# Sequence changes in a minibinder against a flavin reductase-like protein

The target was a flavin reductase-like domain-containing protein from saccharomyceta.

Target sequence: MTVTQNTNSKHPPFKEVEATRPDHELKPWQITKTNAPEWKQGLGASSKEWSEHKKIAIDPNSETRSPVDNYKLFISAITPRPIGFISTEGKEGGRNLAPFSYFNVMNSDPPIFALGFSGGKVKPKDTLKNILETEELTINIISEWFIEAANFCAVNSPYGVDEWKLSGLTPAESTEVKPPHVAESAFSVEAKLVHSHEWKLKRNGLATGVMCIVEGVKIHVREDLLNEDQNTVDTGKLQPVARLGGITYGRVTEGFELPRPDYSAIEKKP

Starting binder sequence: SAFEDRARRLGKDALRRLRDAIDNSPDKDGYYSVDFSPVDYYDQLFALILEIAKAGETDKAEVFFAGVLAEALAMIPEIE

This is the structural model for those sequences.
């Protein structure tokens, strides 16, 4: 997403709002206890506020809802979202680099990822066009140390404009696919297209989105984040960013653990 | 075809009006993102409708165009 100064009166200009905010202070990465460490089987929620409110039912296909209404609702509620920073290169060599928050890992073996794109296959946006034509891409995890450059790659530019040059990010040579991966990223995946699916409106059958299913074929991990067994990345060192609602990104600066229960130890009731 | 020419003209005008409404809206940042833009949404629907007409299904394309055009135009007062 391109971030520009907001000059509208209902939304104070971004620079004015940002000027009122404190500087970011690095906080130690930490693990805390779960919220209710004394929770026991059968107690349900650890607080009662949910029962003091009713839910509102919304039909997402209602004729009174615009596409923007659903979009705003989903991005503010389905959060934090991981971001796929996607590098592609067209058959004629046009490089493209853009962030997508309709992204996640879907399977470990084989390693499968999903990407969602607005619009159908008839007039695809640059990233989707390149994926459909070449079936190759790289997926790069965004960290706090290059989020501003990555966000700049969301600018709505003509096909063929080189976001690498506009952002100042550094291409790293891939070995299994043609598009480069992002040198600044501590975790990158070279990937190939396996399948794509168009989503169609119920009211008229017209295509408004495409999901791509891609398979990872090579992984690049910065050595200082990877454990000795080469199976775990240090989240605190990764400093990943997530997409929240609106134009907000989230930091991941702390966590808590809960072990998976062992069914053999569960108190059973008829 | 005559329909295709009219659809291009009317679609282009609707997109221009929608873009203008968004650019002047106090909630401008809520309407533009790489994930979703209402201007891009309707632009892509109009393009799909033109492909249906080019494939010879002009009656179907006309029905779809009338509906999609009405949707795009109805958003303008909601944005303003």
């Amino acid at each position: 997403m391109t971030v520009t100064q907001n000059t509208n009166s209902k939304h104070p200009p971004f620079k004015e709002v940002e000027a009122t905010r404190p500087d970011h202070e690095l906080k130690p990465w930490q693990i805390t206890k779960t919220n209710a460490p004394e929770w026991k089987q059968g107690l349900g929620a650890s607080s009662k506020e949910w029962s003091e409110h009713k839910k509102i039912a919304i039909d997402p296909n209602s004729e009174t809802r615009s596409p923007v209404d659903n979009y705003k609702l989903f991005i503010s509620a389905i959060t934090p979202r991981p971001i796929g920073f996607i590098s592609t290169e067209g058959k004629e060599g046009g490089r493209n680099l853009a962030p997508f928050s309709y992204f996640n890992v879907m399977n470990s073996d084989p390693p499968i990822f999903a990407l969602g794109f607005s619009g159908g296959k008839v007039k695809p946006k640059d990233t989707l066009k390149n994926i459909l034509e070449t079936e190759e891409l790289t997926i790069n995890i965004i960290s706090e140390w290059f989020i501003e450059a990555a966000n700049f790659c969301a600018v709505n530019s003509p096909y063929g404009v080189d976001e690498w040059k506009l952002s100042g990010l550094t291409p790293a040579e891939s070995t299994e696919v043609k598009p480069p991966h992002v040198a600044e990223s501590a975790f990158s995946v070279e990937a190939k297209l396996v399948h794509s699916h168009e989503w169609k409106l119920k009211r008229n059958g017209l295509a408004t989105g495409v999901m791509c299913i891609v398979e990872g074929v090579k992984i690049h991990v910065r050595e200082d984040l990877l454990n000795e067994d080469q199976n775990t990345v240090d989240t605190g060192k990764l400093q990943p960013v997530a997409r929240l609602g609106g134009i907000t990104y989230g930091r991941v600066t702390e966590g808590f653990e809960l072990p998976r229960p062992d069914y053999s130890a569960i108190e059973k009731k008829p | 075809s005559a329909f295709e020419d009219r659809a291009r003209r009317l679609g282009k005008d609707a997109l221009r009006r929608l873009r203008d409404a968004i650019d002047n809206s106090p909630d401008k940042d809520g309407y533009y993102s790489v994930d979703f833009s209402p201007v891009d949404y309707y632009d892509q629907l109009f393009a799909l409708i033109l492909e249906i007409a080019k494939a010879g299904e002009t009656d179907k394309a006309e029905v779809f165009f009338a509906g999609v055009l009405a949707e795009a135009l109805a958003m303008i007062p909601e944005i303003e």

All structures and outcomes were computed predictions, with nothing measured in a laboratory.

1. The first design carried p.Glu71Trp in binder helix 3, where glutamate had formed a salt bridge with target Arg203. In summary, the prediction was a setback, and the starting binder remained the parent sequence. The variant could not be placed reliably on the target. Loss of the charge pair, the bulky indole ring or both may have been responsible.

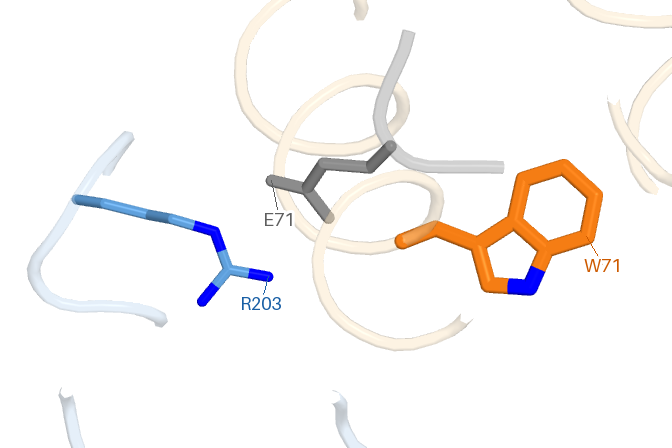
Binder change p.Glu71Trp, overlaid on the parent pose, with the old side chain in gray, the new one in orange and target Arg203 in blue. In every panel, a dashed line is a polar contact in that particular model; the text follows the consensus of the predictions, so the two can differ.

2. This design combined p.Gly30Asp, at a loop position that had grazed target Tyr71, with p.Phe64Ile in helix 3, where the ring had rested against target Asn204 and Leu206. Predicted binding surpassed that of the parent sequence, and both changes were kept. Asp30 formed a hydrogen bond to target His11 and took over the salt bridge to target Lys72 from binder Asp27, while Ile64 retained the partners of phenylalanine. An acid plausibly suited this basic patch, but the two contributions could not be separated.

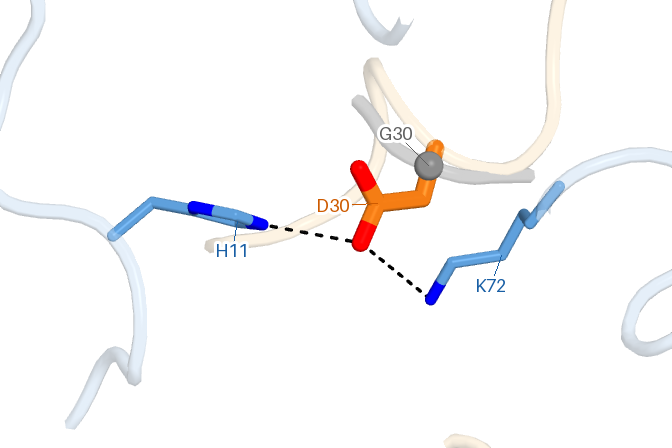
Binder change p.Gly30Asp with target His11 and Lys72.

3. The change p.Val34Gly removed a loop side chain lying against target Phe100 and Ala154, and p.Ile52Met altered a helix 2 residue at the edge of target Leu206. Under these changes the modelled interaction was essentially undisturbed, and neither was kept. Both new residues made only marginal contact. Binder Asp35 gained a salt bridge to target Arg243, perhaps offsetting the lost packing.

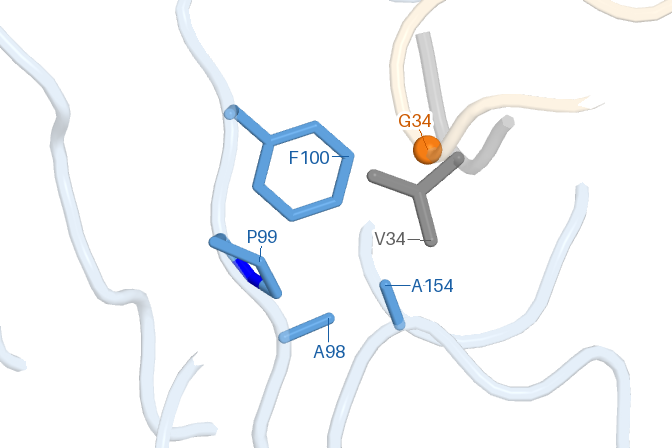
Binder change p.Val34Gly with target Ala98, Pro99, Phe100 and Ala154.

4. In helix 3, p.Met75Leu replaced a methionine that had leaned on target Val68. Its effect was to reduce predicted binding sharply, and it was discarded. No dependable pose emerged to explain the loss, although branched leucine may have fitted poorly where flexible methionine could adapt.

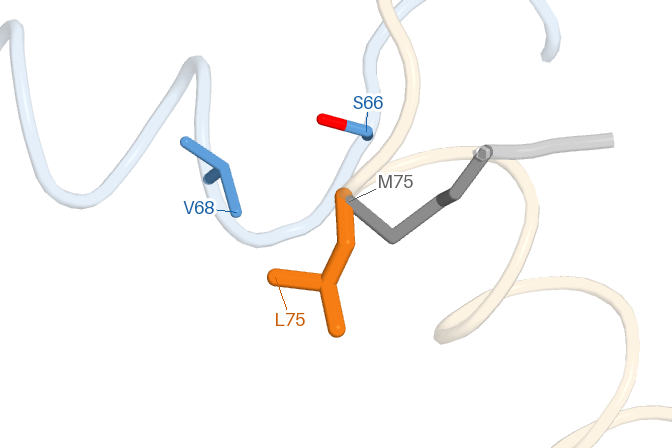
Binder change p.Met75Leu, overlaid on the parent pose, with target Ser66 and Val68.

5. The change p.Leu48Gln affected a helix 2 residue in contact with target Val122, Leu206 and Ala207. With it in place, the target was expected to find the binder a tighter partner, and it joined the parent sequence. Gln48 kept those contacts and added a hydrogen bond to the backbone of target Ala207, while binder Asp35 gained a salt bridge to target Arg243. Glutamine probably supplied enough aliphatic surface to pack, together with an amide able to engage the main chain.

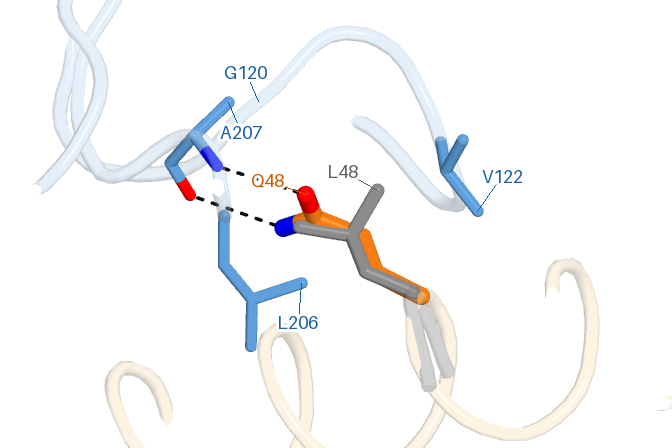
Binder change p.Leu48Gln with target Gly120, Val122, Leu206 and Ala207.

6. This design paired p.Asp30Ser, at the loop acid bridging to target Lys72, with p.Leu45Asn, at a helix 2 residue packed against target Leu206. The sequence containing them was predicted to bind far more loosely and was dropped. Ser30 touched target His11 and Asn45 still met Leu206, but the binder shifted, and its loop lost contacts with target Val68, Tyr71 and Phe100. Either the missing charge or a polar amide on a hydrophobic surface could have contributed.

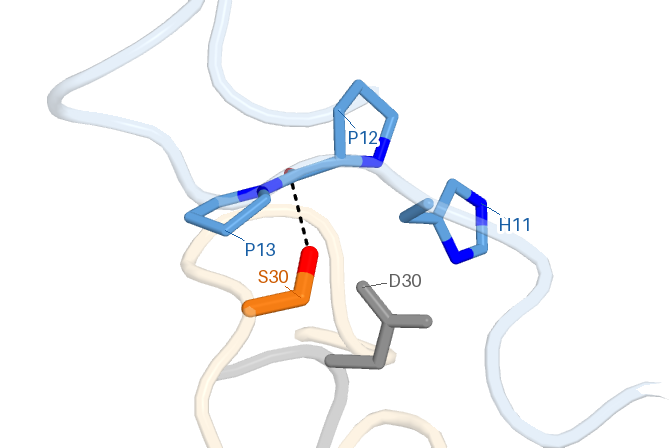
Binder change p.Asp30Ser, with the parent overlaid on the variant pose, near target His11, Pro12 and Pro13.

7. The same loop aspartate, paired with target Lys72, was altered alone by p.Asp30Thr. The prediction amounted to a neutral change, which was not retained. Thr30 formed a hydrogen bond to that lysine, suggesting that an uncharged polar partner sufficed. This cast suspicion on p.Leu45Asn in design 6, although serine itself was not tested alone.

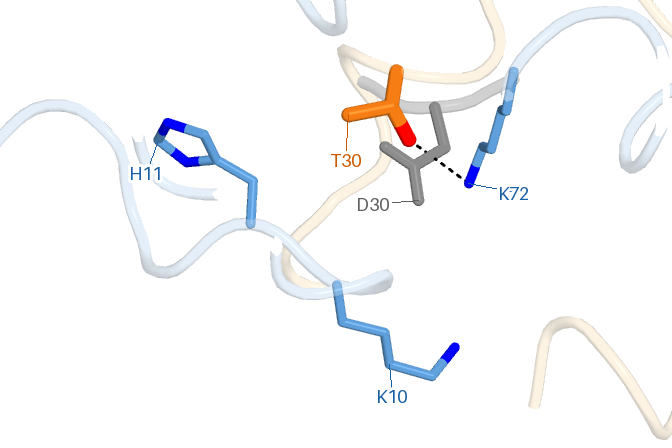
Binder change p.Asp30Thr with target Lys10, His11 and Lys72.

8. Near the end of helix 3, p.Glu78Ser replaced a residue with no persistent target contact. Computed binding resembled that of the parent sequence, which was left as it stood. Serine found no stable partner either, consistent with a peripheral position.

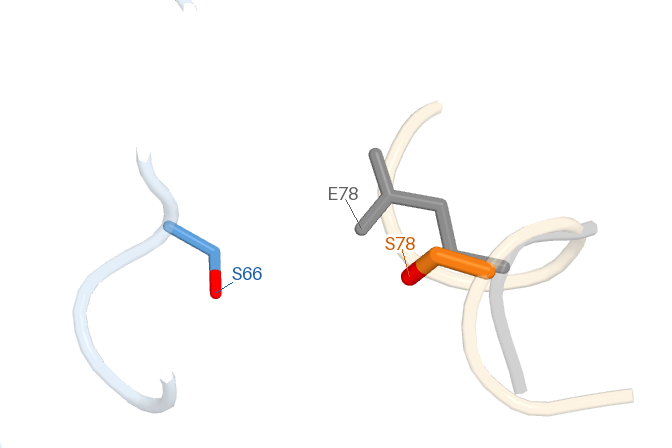
Binder change p.Glu78Ser with target Ser66.

9. The change p.Ile64Leu moved the branch point of a helix 3 side chain adjoining target Asn204 and Leu206. The predicted interaction was largely unaffected, and isoleucine stayed. Leu64 touched only Asn204, and binder Gln48 also lost contact with target Leu206. New packing of binder Asp27 and Asp43 against target His11 and Lys123, respectively, may have compensated.

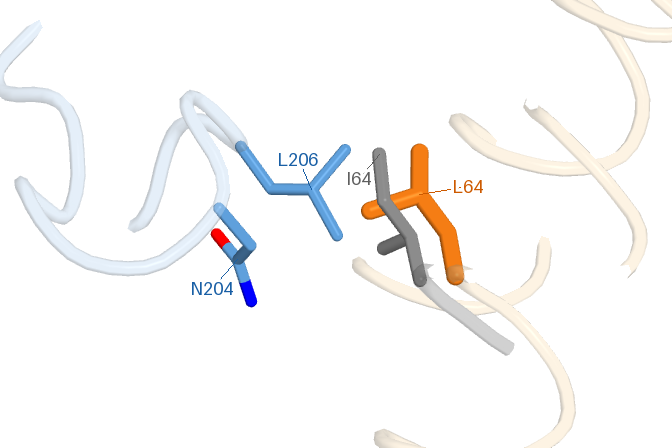
Binder change p.Ile64Leu with target Asn204 and Leu206.

10. In helix 2, p.Asp40Glu lengthened an acid that had lain against target Lys125 in a salt bridge. In essence it left predicted binding as it was, and it was not adopted. Glu40 preserved the bridge and added a hydrogen bond to target Asn156. The shared charge probably mattered more than side-chain length.

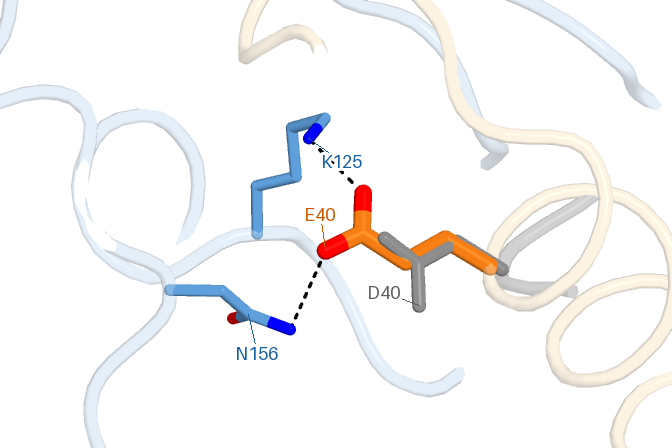
Binder change p.Asp40Glu with target Lys125 and Asn156.

11. The change p.Tyr41Thr replaced a helix 2 aromatic residue that had contacted target Pro67 and Thr208. With threonine engineered in, the binder was predicted to be a much looser partner, so tyrosine was retained. The binding pose was uncertain, but a short, β-branched residue presumably could not fill the space of the ring and may also have weakened the helix.

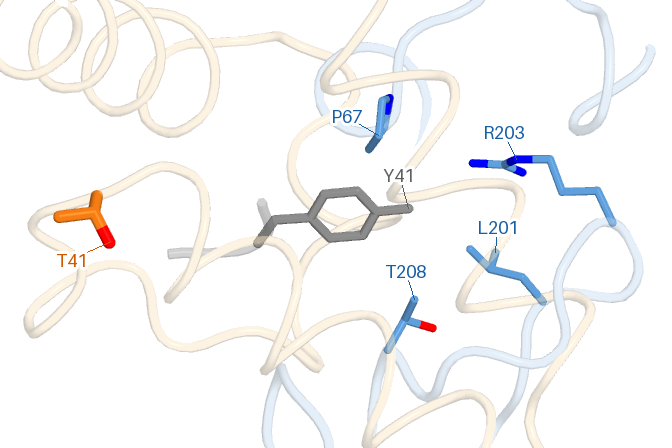
Binder change p.Tyr41Thr, overlaid on the parent pose, with target Pro67, Leu201, Arg203 and Thr208.

12. Also in helix 2, p.Gln44Asn shortened a side chain that had touched target Gly119 and hydrogen-bonded to the backbone of target Lys123. The sequence containing it was predicted to bind more tightly and became the parent sequence. Asn44 preserved both contacts and added a hydrogen bond to the backbone of target Gly120. The shorter linker probably positioned the amide better against this glycine-rich loop.

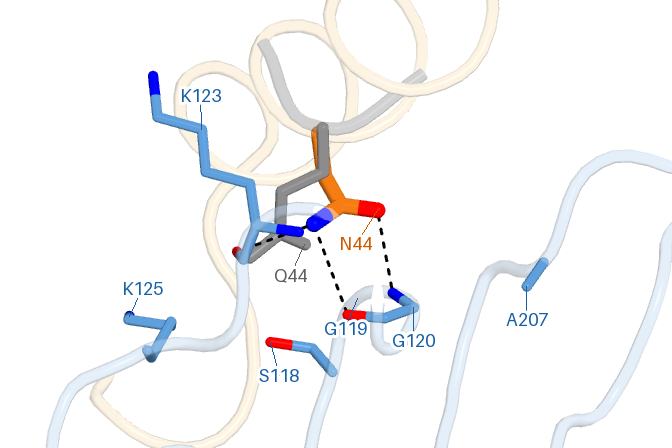
Binder change p.Gln44Asn with target residues including Gly119, Gly120 and Lys123.

13. The change p.Tyr31Gly removed a loop ring that had rested on target Val68. Overall, it was computed to be neutral and was not kept. The Gly31 backbone formed hydrogen bonds to target Tyr71 and Arg243, binder Tyr32 took up the Val68 contact, and binder Asp27 replaced Asp30 opposite target Lys72. The loop apparently compensated by rearranging.

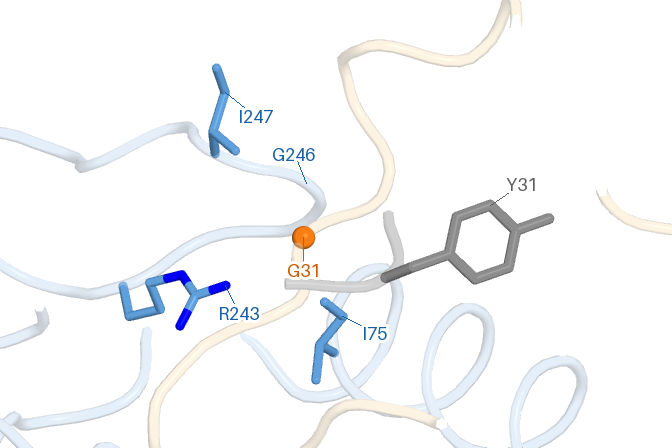
Binder change p.Tyr31Gly, with the parent overlaid on the variant pose, near target Ile75, Arg243, Gly246 and Ile247.

14. In helix 2, p.Gln48Tyr replaced the glutamine that had packed among target Val122, Leu206 and Ala207 and bonded to the Ala207 backbone. Modelled binding trailed that of the parent sequence, and glutamine stayed. Tyr48 kept the packing and formed hydrogen bonds to target Glu198 and the Lys121 backbone, but not to Ala207. Binder Asn44 switched a backbone hydrogen bond from target Lys123 to Ala207. Despite its added contacts, the ring may have disturbed a better-fitting arrangement of amides.

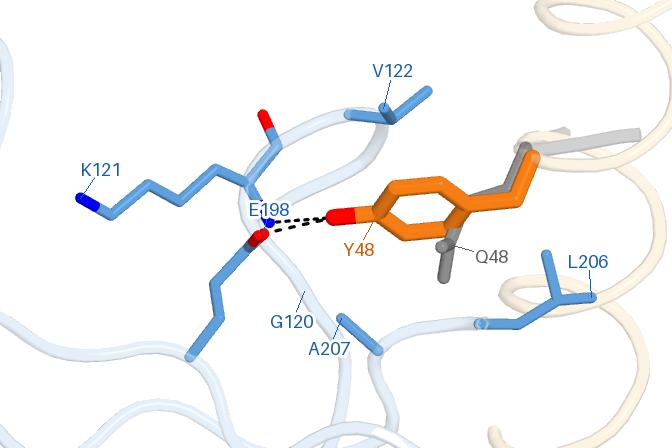
Binder change p.Gln48Tyr with target Gly120, Lys121, Val122, Glu198, Leu206 and Ala207.

15. This design combined p.Pro26Asp, at a loop residue touching target Ser9, with p.Leu73Phe, at a helix 3 position lacking lasting target contact. The pair left the predicted interaction about the same, and neither was carried forward. Asp26 only brushed target Ser9 and His11, and Phe73 found no regular partner, suggesting that both positions contributed little.

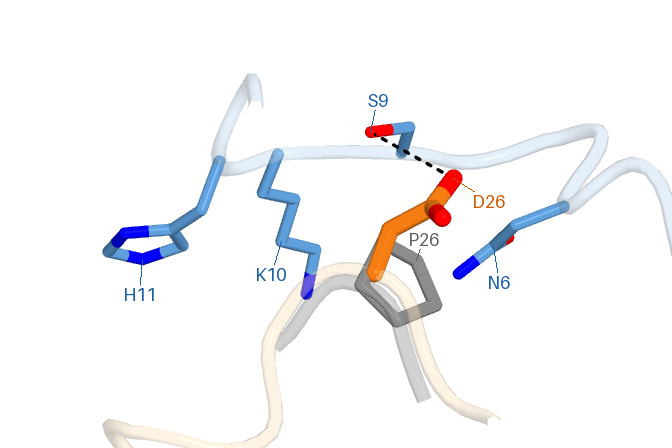
Binder change p.Pro26Asp with target Asn6, Ser9, Lys10 and His11.

16. The change p.Glu78Ser was repeated in the current parent sequence, where this helix 3 glutamate lay near the similarly charged target Asp69. Its net effect was to leave expected binding as it was, and it was not kept. Ser78 made no consistent contact, so any repulsion it relieved was probably weak.

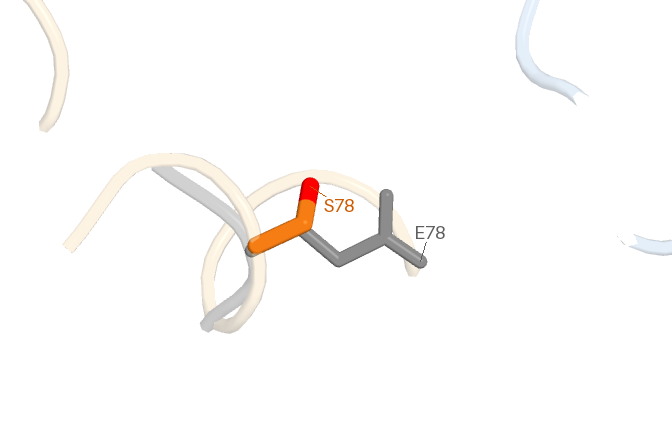
Binder change p.Glu78Ser, with no target residue near enough to be drawn.

Design 12 was the best overall, carrying p.Gly30Asp, p.Gln44Asn, p.Leu48Gln and p.Phe64Ile. Its interface was modelled with confidence, and its predicted binding was far better than that of the starting binder.

Final binder sequence: SAFEDRARRLGKDALRRLRDAIDNSPDKDDYYSVDFSPVDYYDNLFAQILEIAKAGETDKAEVIFAGVLAEALAMIPEIE

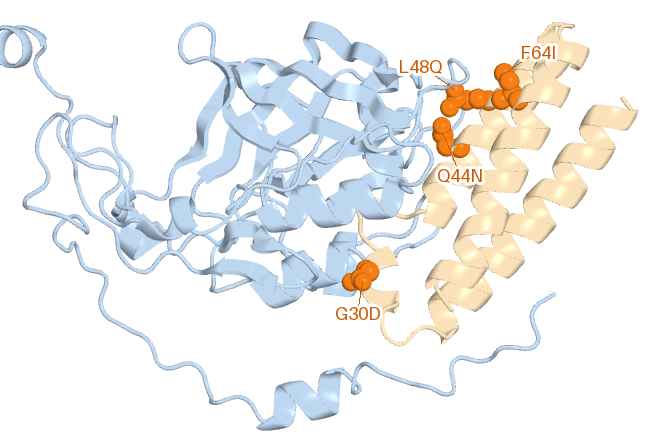
The final complex, with the target in pale blue, the binder in pale orange and side chains differing from the start as orange spheres.

The predictions favored amides at binder positions 44 and 48, where asparagine and glutamine, respectively, engaged the target backbone at Gly120, Lys123 and Ala207. They also favored aromatic Tyr41 against target Pro67 and Thr208, flexible Met75 against target Val68, and acidic Glu71 opposite target Arg203. Support for hydrophobic Leu45 against target Leu206 was indirect.

Elsewhere, binder position 30 accepted aspartate or threonine beside target Lys72, position 40 either acid beside target Lys125, and position 64 isoleucine or leucine. Binder Asp35 and Asp43 paired with target Arg243 and Lys123, and binder Phe36 covered target Pro67, Val68 and Tyr71, although these positions were never varied. Changes at binder positions 26, 31, 34, 52, 73 and 78 were tolerated. The predictions disfavored Thr41, Tyr48, Trp71, Leu75 and the combination of Ser30 with Asn45 in the binder.